# Mutating a minibinder against a helicase-associated domain

The target is a helicase-associated domain-containing protein from Streptomycetaceae, possibly just one domain of it. The binding site spans helices, a short stretch of strand and nearby loops.

Target sequence: MQPLQAPSPTPAAGRAAKGPSKASQAFQRGLAALTQYIAREGHHRVPRSHTEQITVEGEVTPVRLGVFMSNTKQRRDKLGDPQRAALRELGIEWA

Starting binder, 82 residues: SEERERRIRRLLIWFAAMSGVNLNGYFDDAYEVISAAKNALEAKEKLMEFFEKNREKIEVKEEHFEKLLREFEEKLKEVLSQ

The two are predicted to dock like this:
């Protein structure tokens, strides 16, 4: 049963409605871009201005990976356990 | 080898991120399925079976999902050839 989520006193996450939220999609695209970057460059030192191209549903899609890394680091205390675990597996020690 | 295992785990992260699949609670199980396979084709087939088994929790477009599985197989062949 998909939870239908109008604004309500339920937990803030909306209880994982079917289909990812825009925030979840943005994180997944950042994670895919980071994985691609590390595989190519051999490290995770991403310039702040760097944009990485990934292919989503057959279309080349830009991801501002430098901004993603900076924002994610700044808000690392808000990462959920799966997000933190994925970043740590990629060698991101501050996660 | 440890480097091979690391590359396989990272490839699985890439696959989950690209397909929109949430592996929370399932990542280690998915890794074990891949690592037990004899080759990349078997790994892809077993990974597909793994997701079918968990279908109620995983939603991906079938056409998009199959393309990503083929890309996973090709990338895994590269890892295993190292």
């Amino acid at each position: 049963m998909q939870p239908l989520q109008a604004p309500s006193p339920t937990p803030a996450a909306g209880r994982a409605a079917k289909g990812p939220s825009k925030a979840s999609q943005a994180f997944q695209r950042g994670l895919a871009a980071l994985t691609q970057y590390i595989a190519r460059e051999g490290h995770h030192r991403v310039p702040r201005s760097h944009t990485e191209q990934i292919t989503v549903e057959g279309e080349v899609t830009p991801v501002r990976l430098g901004v993603f890394m900076s924002n994610t680091k700044q808000r690392r205390d808000k990462l959920g356990d799966p997000q933190r675990a994925a970043l740590r597996e990629l060698g991101i020690e501050w996660a | 080898s440890e480097e091979r295992e690391r590359r396989i785990r990272r490839l699985l992260i890439w696959f989950a991120a690209m397909s929109g699949v949430n592996l929370n609670g399932y990542f280690d199980d998915a890794y074990e399925v891949i690592s037990a396979a004899k080759n990349a084709l078997e790994a892809k087939e077993k990974l597909m079976e793994f997701f079918e088994k968990n279908r109620e929790k995983i939603e991906v477009k079938e056409e998009h999902f199959e393309k990503l599985l083929r890309e996973f197989e090709e990338k895994l062949k590269e890892v295993l050839s190292q």

Every structure and binding effect described here is predicted by computation, not measured. Each candidate carries mutations in the binder and is compared with the baseline, the best design up to that point.

## Gly20Ser and Ser35Lys

Do serine in place of Gly20 and lysine in place of Ser35 weaken the interaction? No, it is predicted to tighten, and this candidate becomes the baseline. In helix 1, Gly20 only grazes the target's Gln28, whereas serine rests against it in a shifted pose. Position 35, in helix 2, makes no lasting contact either way. The added packing may help, but neither mutation is tested alone.

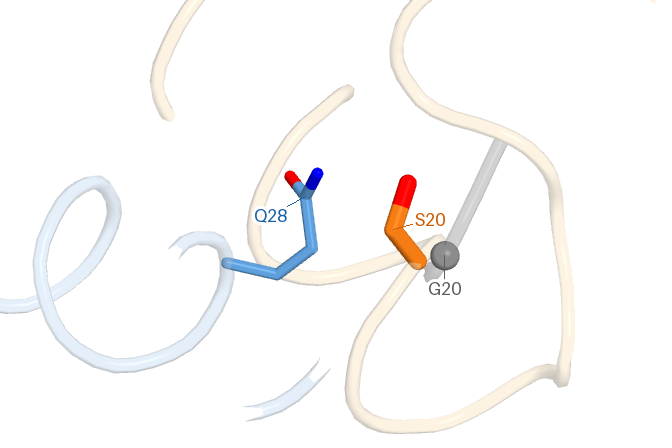
Gly20Ser beside the target's Gln28, with the old side chain gray, the new one orange and target residues blue. The close-ups each come from a single predicted structure, whose polar contacts are dashed; the text follows the consensus of the predictions, so the two can differ.

## Tyr26Leu and Phe72Leu

Is binding impaired by leucine in place of both Tyr26 and Phe72? Yes, in the prediction. The loop residue Tyr26 loses its faint touch on the target's Lys18, and the pose shifts. Position 72, in helix 4, stays off the target, so a smaller side chain there may matter through the binder's own packing.

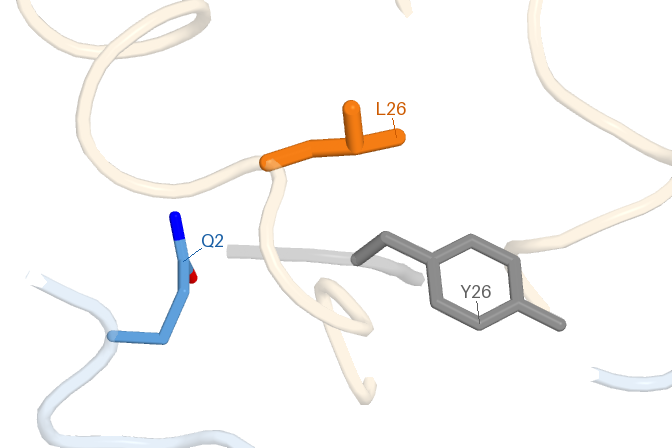
Tyr26Leu near the target's Gln2, with the old binder laid onto the new pose.

## Glu32Leu and Phe51Tyr

Is leucine in place of Glu32, with tyrosine in place of Phe51, positive, negative or null for affinity? Strongly positive, the prediction says, and both are kept. In helix 2, Glu32 scarcely reaches the target's Pro82, but leucine packs against it, plausibly because a nonpolar side chain suits the proline ring. The binder's Lys35 also settles on the target's Ala85. Position 51, in helix 3, makes no steady contact, and its share is unknown.

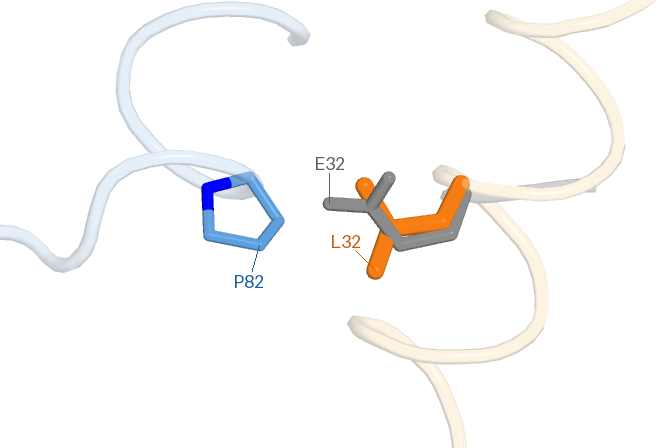
Glu32Leu and the target's Pro82, with the old binder laid onto the new pose.

## Tyr31Trp and Lys57Met

What happens to affinity with tryptophan in place of Tyr31 and methionine in place of Lys57? Predicted affinity falls sharply. From helix 2, Tyr31 lies against the target's Pro82, Ala85 and Ala86 and hydrogen-bonds to Glu89 and the Ala85 backbone. Tryptophan, bulkier and lacking the hydroxyl, keeps none of this, and the binder adopts a different pose. Position 57, in helix 3, has no stable contact before or after.

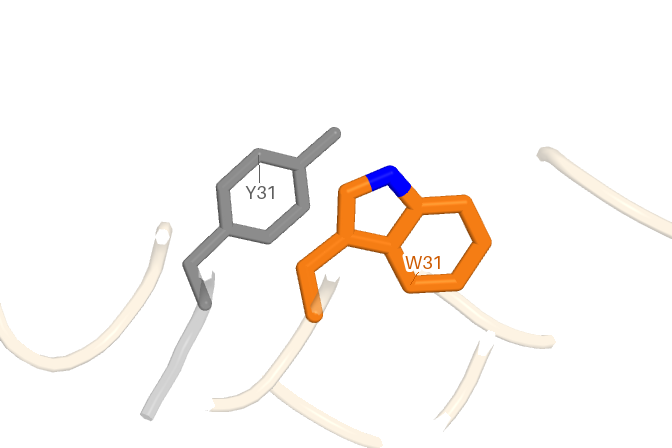
Tyr31Trp, with the old binder laid onto the new pose and no target residue near enough to draw.

## Ala17Glu and Tyr31Leu

If a variant had glutamate in place of Ala17 and leucine in place of Tyr31, would it lose grip? Yes, its computed grip loosens greatly, and no reliable pose emerges. Ala17, in helix 1, fits against the target's Leu31 and Ala32, a nonpolar spot that probably disfavors a longer, charged side chain. Leucine also cannot make Tyr31's side-chain hydrogen bonds. Either change could be responsible.

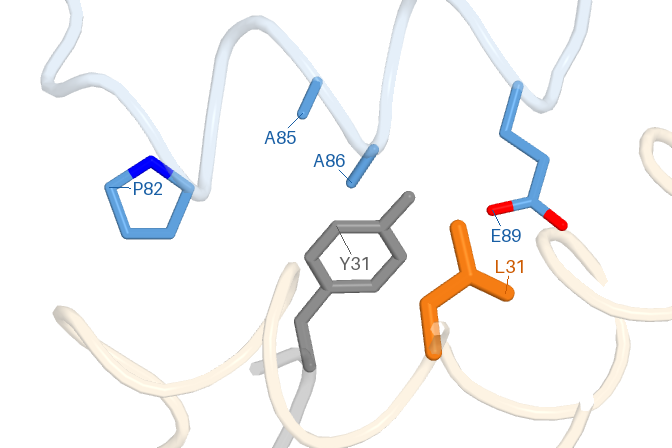
Tyr31Leu laid onto the earlier pose, beside the target's Pro82, Ala85, Ala86 and Glu89.

## Arg9Lys and His64Lys

Which way does lysine in place of both Arg9 and His64 shift affinity? Steeply downward, by prediction. Lys9 preserves the salt bridge to the target's Glu89, and Lys64, in helix 4, adds one to the target's Glu57. However, the pose shifts, and the binder's Arg10 loses its hydrogen bonds to the backbone of the target's Glu89 and Leu90, which may outweigh the new charge pair.

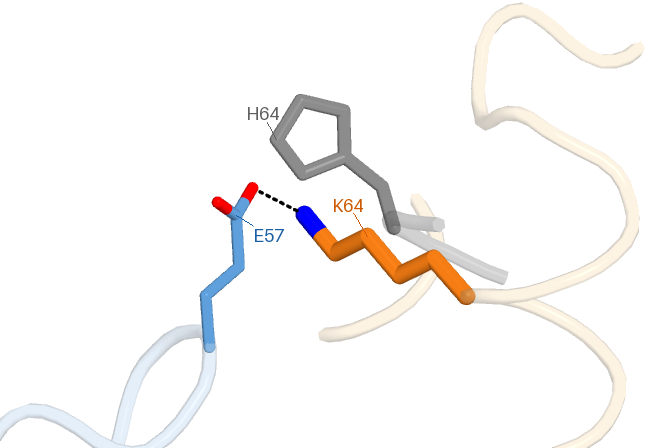
His64Lys and the target's Glu57, with the old binder laid onto the new pose.

## Phe50Pro and Val60Pro

Does proline in place of both Phe50 and Val60 weaken the interaction? Yes, the modelled interaction weakens. Neither helix 3 position has a steady target contact, but proline tends to disrupt helices. A disturbed fold could explain why the binder's Asp28 and Lys35 lose their packing and Tyr31 loses its bond to the target's Ala85 backbone.

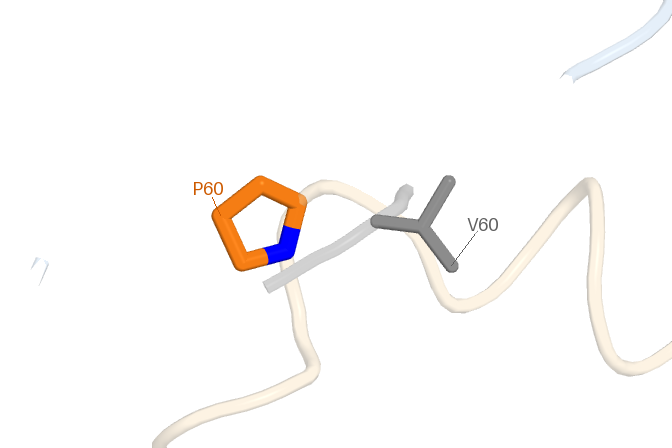
Val60Pro, with the old binder laid onto the new pose and no target residue within drawing range.

## Arg10Thr and Asp29Trp

Is binding impaired by threonine in place of Arg10 and tryptophan in place of Asp29? Yes, predicted binding suffers badly. Threonine packs against the target's Thr35, Ile38 and Leu90, but lacks arginine's hydrogen bonds to the Glu89 and Leu90 backbone, probably being too short. Trp29, in helix 2, merely brushes the target's Gln5, where aspartate had no lasting contact.

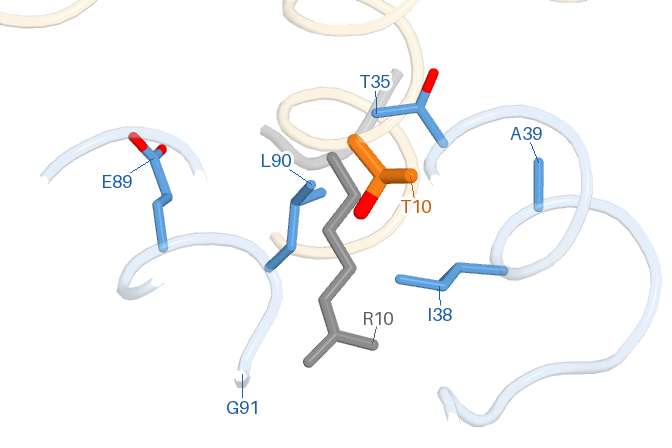
Arg10Thr among the target's Thr35, Ile38, Glu89 and Leu90.

## Asp28Asn and Asp29Phe

How do asparagine in place of Asp28 and phenylalanine in place of Asp29 rate for affinity? Strongly negative, as computed. Position 28 lets go of the target's Pro82, Phe29 finds no partner, and the binder's Tyr31 loses its bond to the target's Glu89. Aspartates often stabilize the start of a helix, so these two may help hold helix 2 in position.

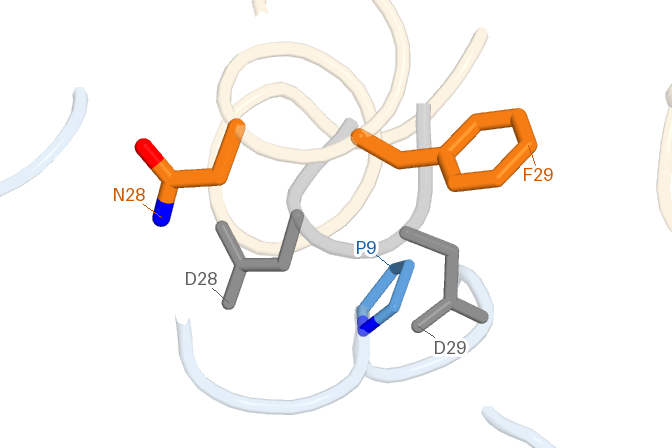
Asp28Asn and Asp29Phe near the target's Pro9, with the old binder laid onto the new pose.

## Lys35Ser and His64Glu

What happens to affinity with serine in place of Lys35 and glutamate in place of His64? Predicted affinity holds about steady, and the baseline stays. Serine gives up the contact with the target's Ala85, while glutamate still lies against the target's Glu57 despite their like charges. Neither original side chain appears essential.

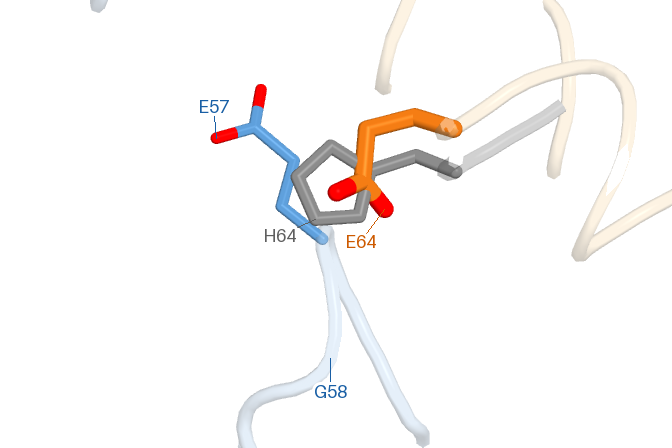
His64Glu beside the target's Glu57 and Gly58.

## Gly25Leu and Lys44Tyr

Would a variant with leucine in place of Gly25 and tyrosine in place of Lys44 lose grip? No, its grip is expected to tighten, and it becomes the baseline. Gly25 hardly meets the target's Gln28, whereas Leu25 hydrogen-bonds to it through the backbone. The binder's Tyr26 now engages the target's Arg15 and Gly19, and its Asn22 bonds to the target's Thr55 backbone. Replacing flexible glycine may settle the loop, though Tyr44, off the interface in helix 3, could contribute.

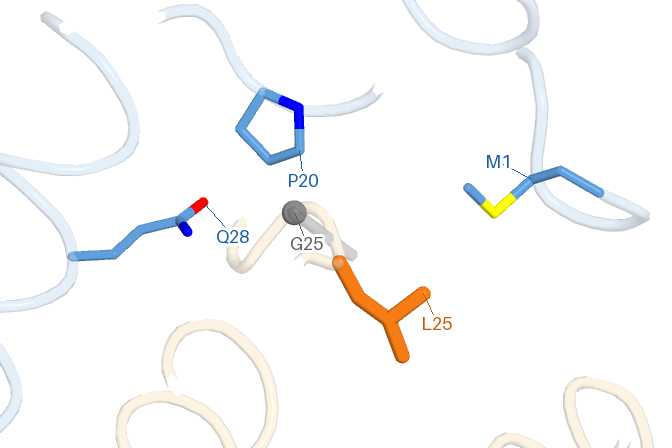
Gly25Leu with the target's Met1, Pro20 and Gln28.

## Val21Trp and Asp28Gln

In which direction do tryptophan in place of Val21 and glutamine in place of Asp28 move affinity? Far downward, according to the prediction. Val21, in helix 1, nestles among the target's Gln28, Arg29 and Val56. Tryptophan, apparently too large, rests on the target's Gln25 instead, and the binder's Asn22 loses its bond to the target's Thr55. Glutamine at position 28 retains the contact with the target's Pro82, but the lost charge may also matter.

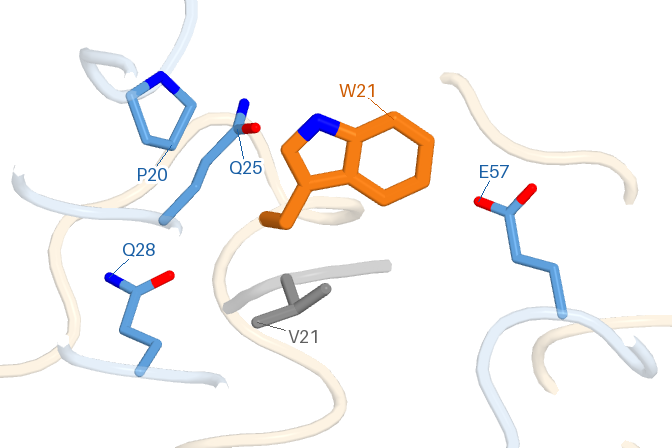
Val21Trp near the target's Pro20, Gln25, Gln28 and Glu57, with the old binder laid onto the new pose.

## Arg9Tyr and Phe50Val

Do tyrosine in place of Arg9 and valine in place of Phe50 weaken the interaction? Yes, it is predicted to weaken. Uncharged tyrosine cannot keep the salt bridge to the target's Glu89 and only skims it. The pose shifts, and the binder's Tyr31 loses its bond to that same glutamate. Val50 stays off the target but may support the fold less well.

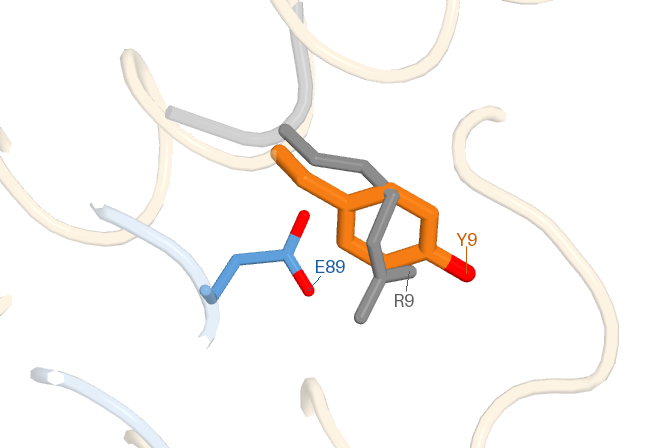
Arg9Tyr beside the target's Glu89.

## Ser19Val and Glu63Lys

Is binding impaired by valine in place of Ser19 and lysine in place of Glu63? Not at all; predicted binding is enhanced, and both are carried forward. Neither position, in helices 1 and 4 respectively, steadily touches the target. The binder's Asn22 gains packing on the target's Val56 while its Ile13 leaves the target's Leu90, so the contacts offer no clear explanation.

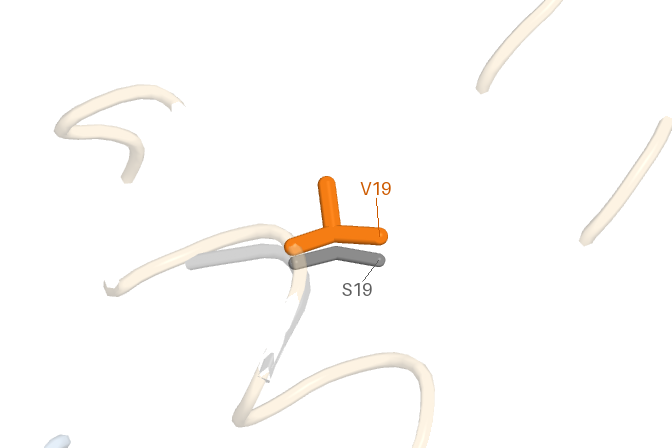
Ser19Val, with no target residue close enough to show.

## Tyr26Leu and Lys35Glu

Is leucine in place of Tyr26, with glutamate in place of Lys35, positive, negative or null for affinity? Roughly null in the prediction, so the baseline stands. Leucine keeps the packing on the target's Pro20 but drops tyrosine's contacts with Arg15 and Gly19, and Glu35 only grazes the target's Ala85. This tolerance hints that Phe72Leu drove the earlier loss, although the baseline has since changed.

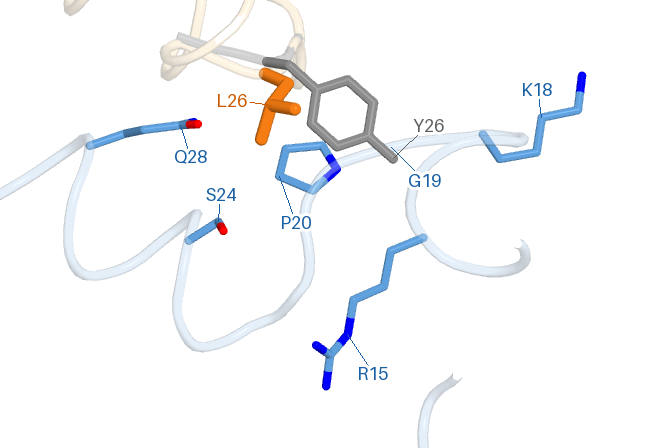
Tyr26Leu among the target's Arg15, Gly19, Pro20 and Gln28.

## Ile13Val and Tyr31Met

What happens to affinity with valine in place of Ile13 and methionine in place of Tyr31? Computed affinity drops steeply. Valine, in helix 1, still meets the target's Glu89 and adds Leu31. Methionine covers the target's Pro82, Ala85 and Ala86 but makes neither of tyrosine's hydrogen bonds, suggesting that packing alone is insufficient. The binder's Leu25 and Phe27 also lose their backbone bonds to the target's Gln28.

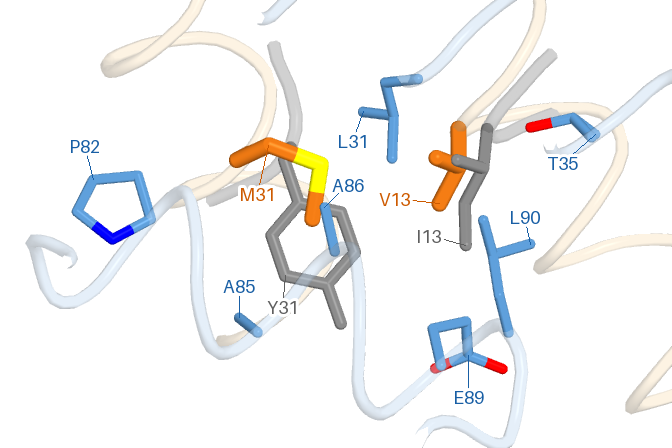
Ile13Val and Tyr31Met against the target's Leu31, Pro82, Ala85, Ala86 and Glu89.

## What this target wants from a binder

The best design is the candidate that adds Ser19Val and Glu63Lys to Gly20Ser, Ser35Lys, Glu32Leu, Phe51Tyr, Gly25Leu and Lys44Tyr. It is predicted to bind far better than the start, with a confidently modelled interface.

Final binder: SEERERRIRRLLIWFAAMVSVNLNLYFDDAYLVIKAAKNALEAYEKLMEFYEKNREKIEVKEKHFEKLLREFEEKLKEVLSQ

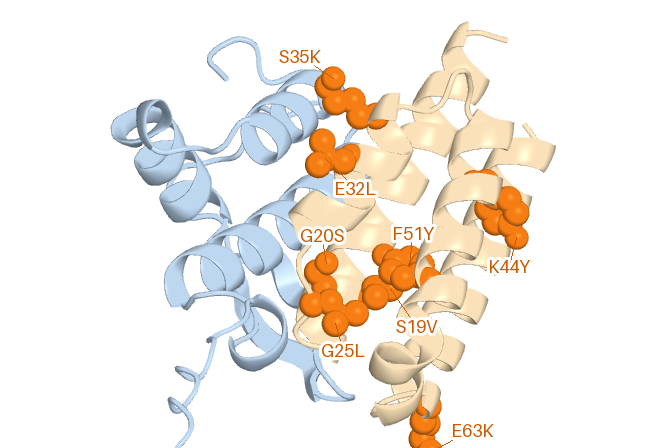
The final complex, with the target pale blue, the binder pale orange and side chains that differ from the start as orange spheres.

Because the mutations come in pairs, preferences at single positions are inferences. The predictions favor tyrosine at binder position 31, combining packing with hydrogen bonds, and nonpolar leucine at 32 against the target's Pro82. They favor arginines at 9 and 10, one pairing with the target's Glu89 and the other reaching the backbone there. Compact side chains suit binder positions 17 and 21, while Ser20 and the backbone of Leu25 engage the target's Gln28.

Binder positions 26, 35 and 64 look more forgiving. The predictions argue against replacing the binder's Tyr31, Asp28 or Asp29, adding charge at 17 or bulk at 21, putting prolines in helix 3, and shrinking Phe50 or Phe72, even though neither phenylalanine steadily touches the target.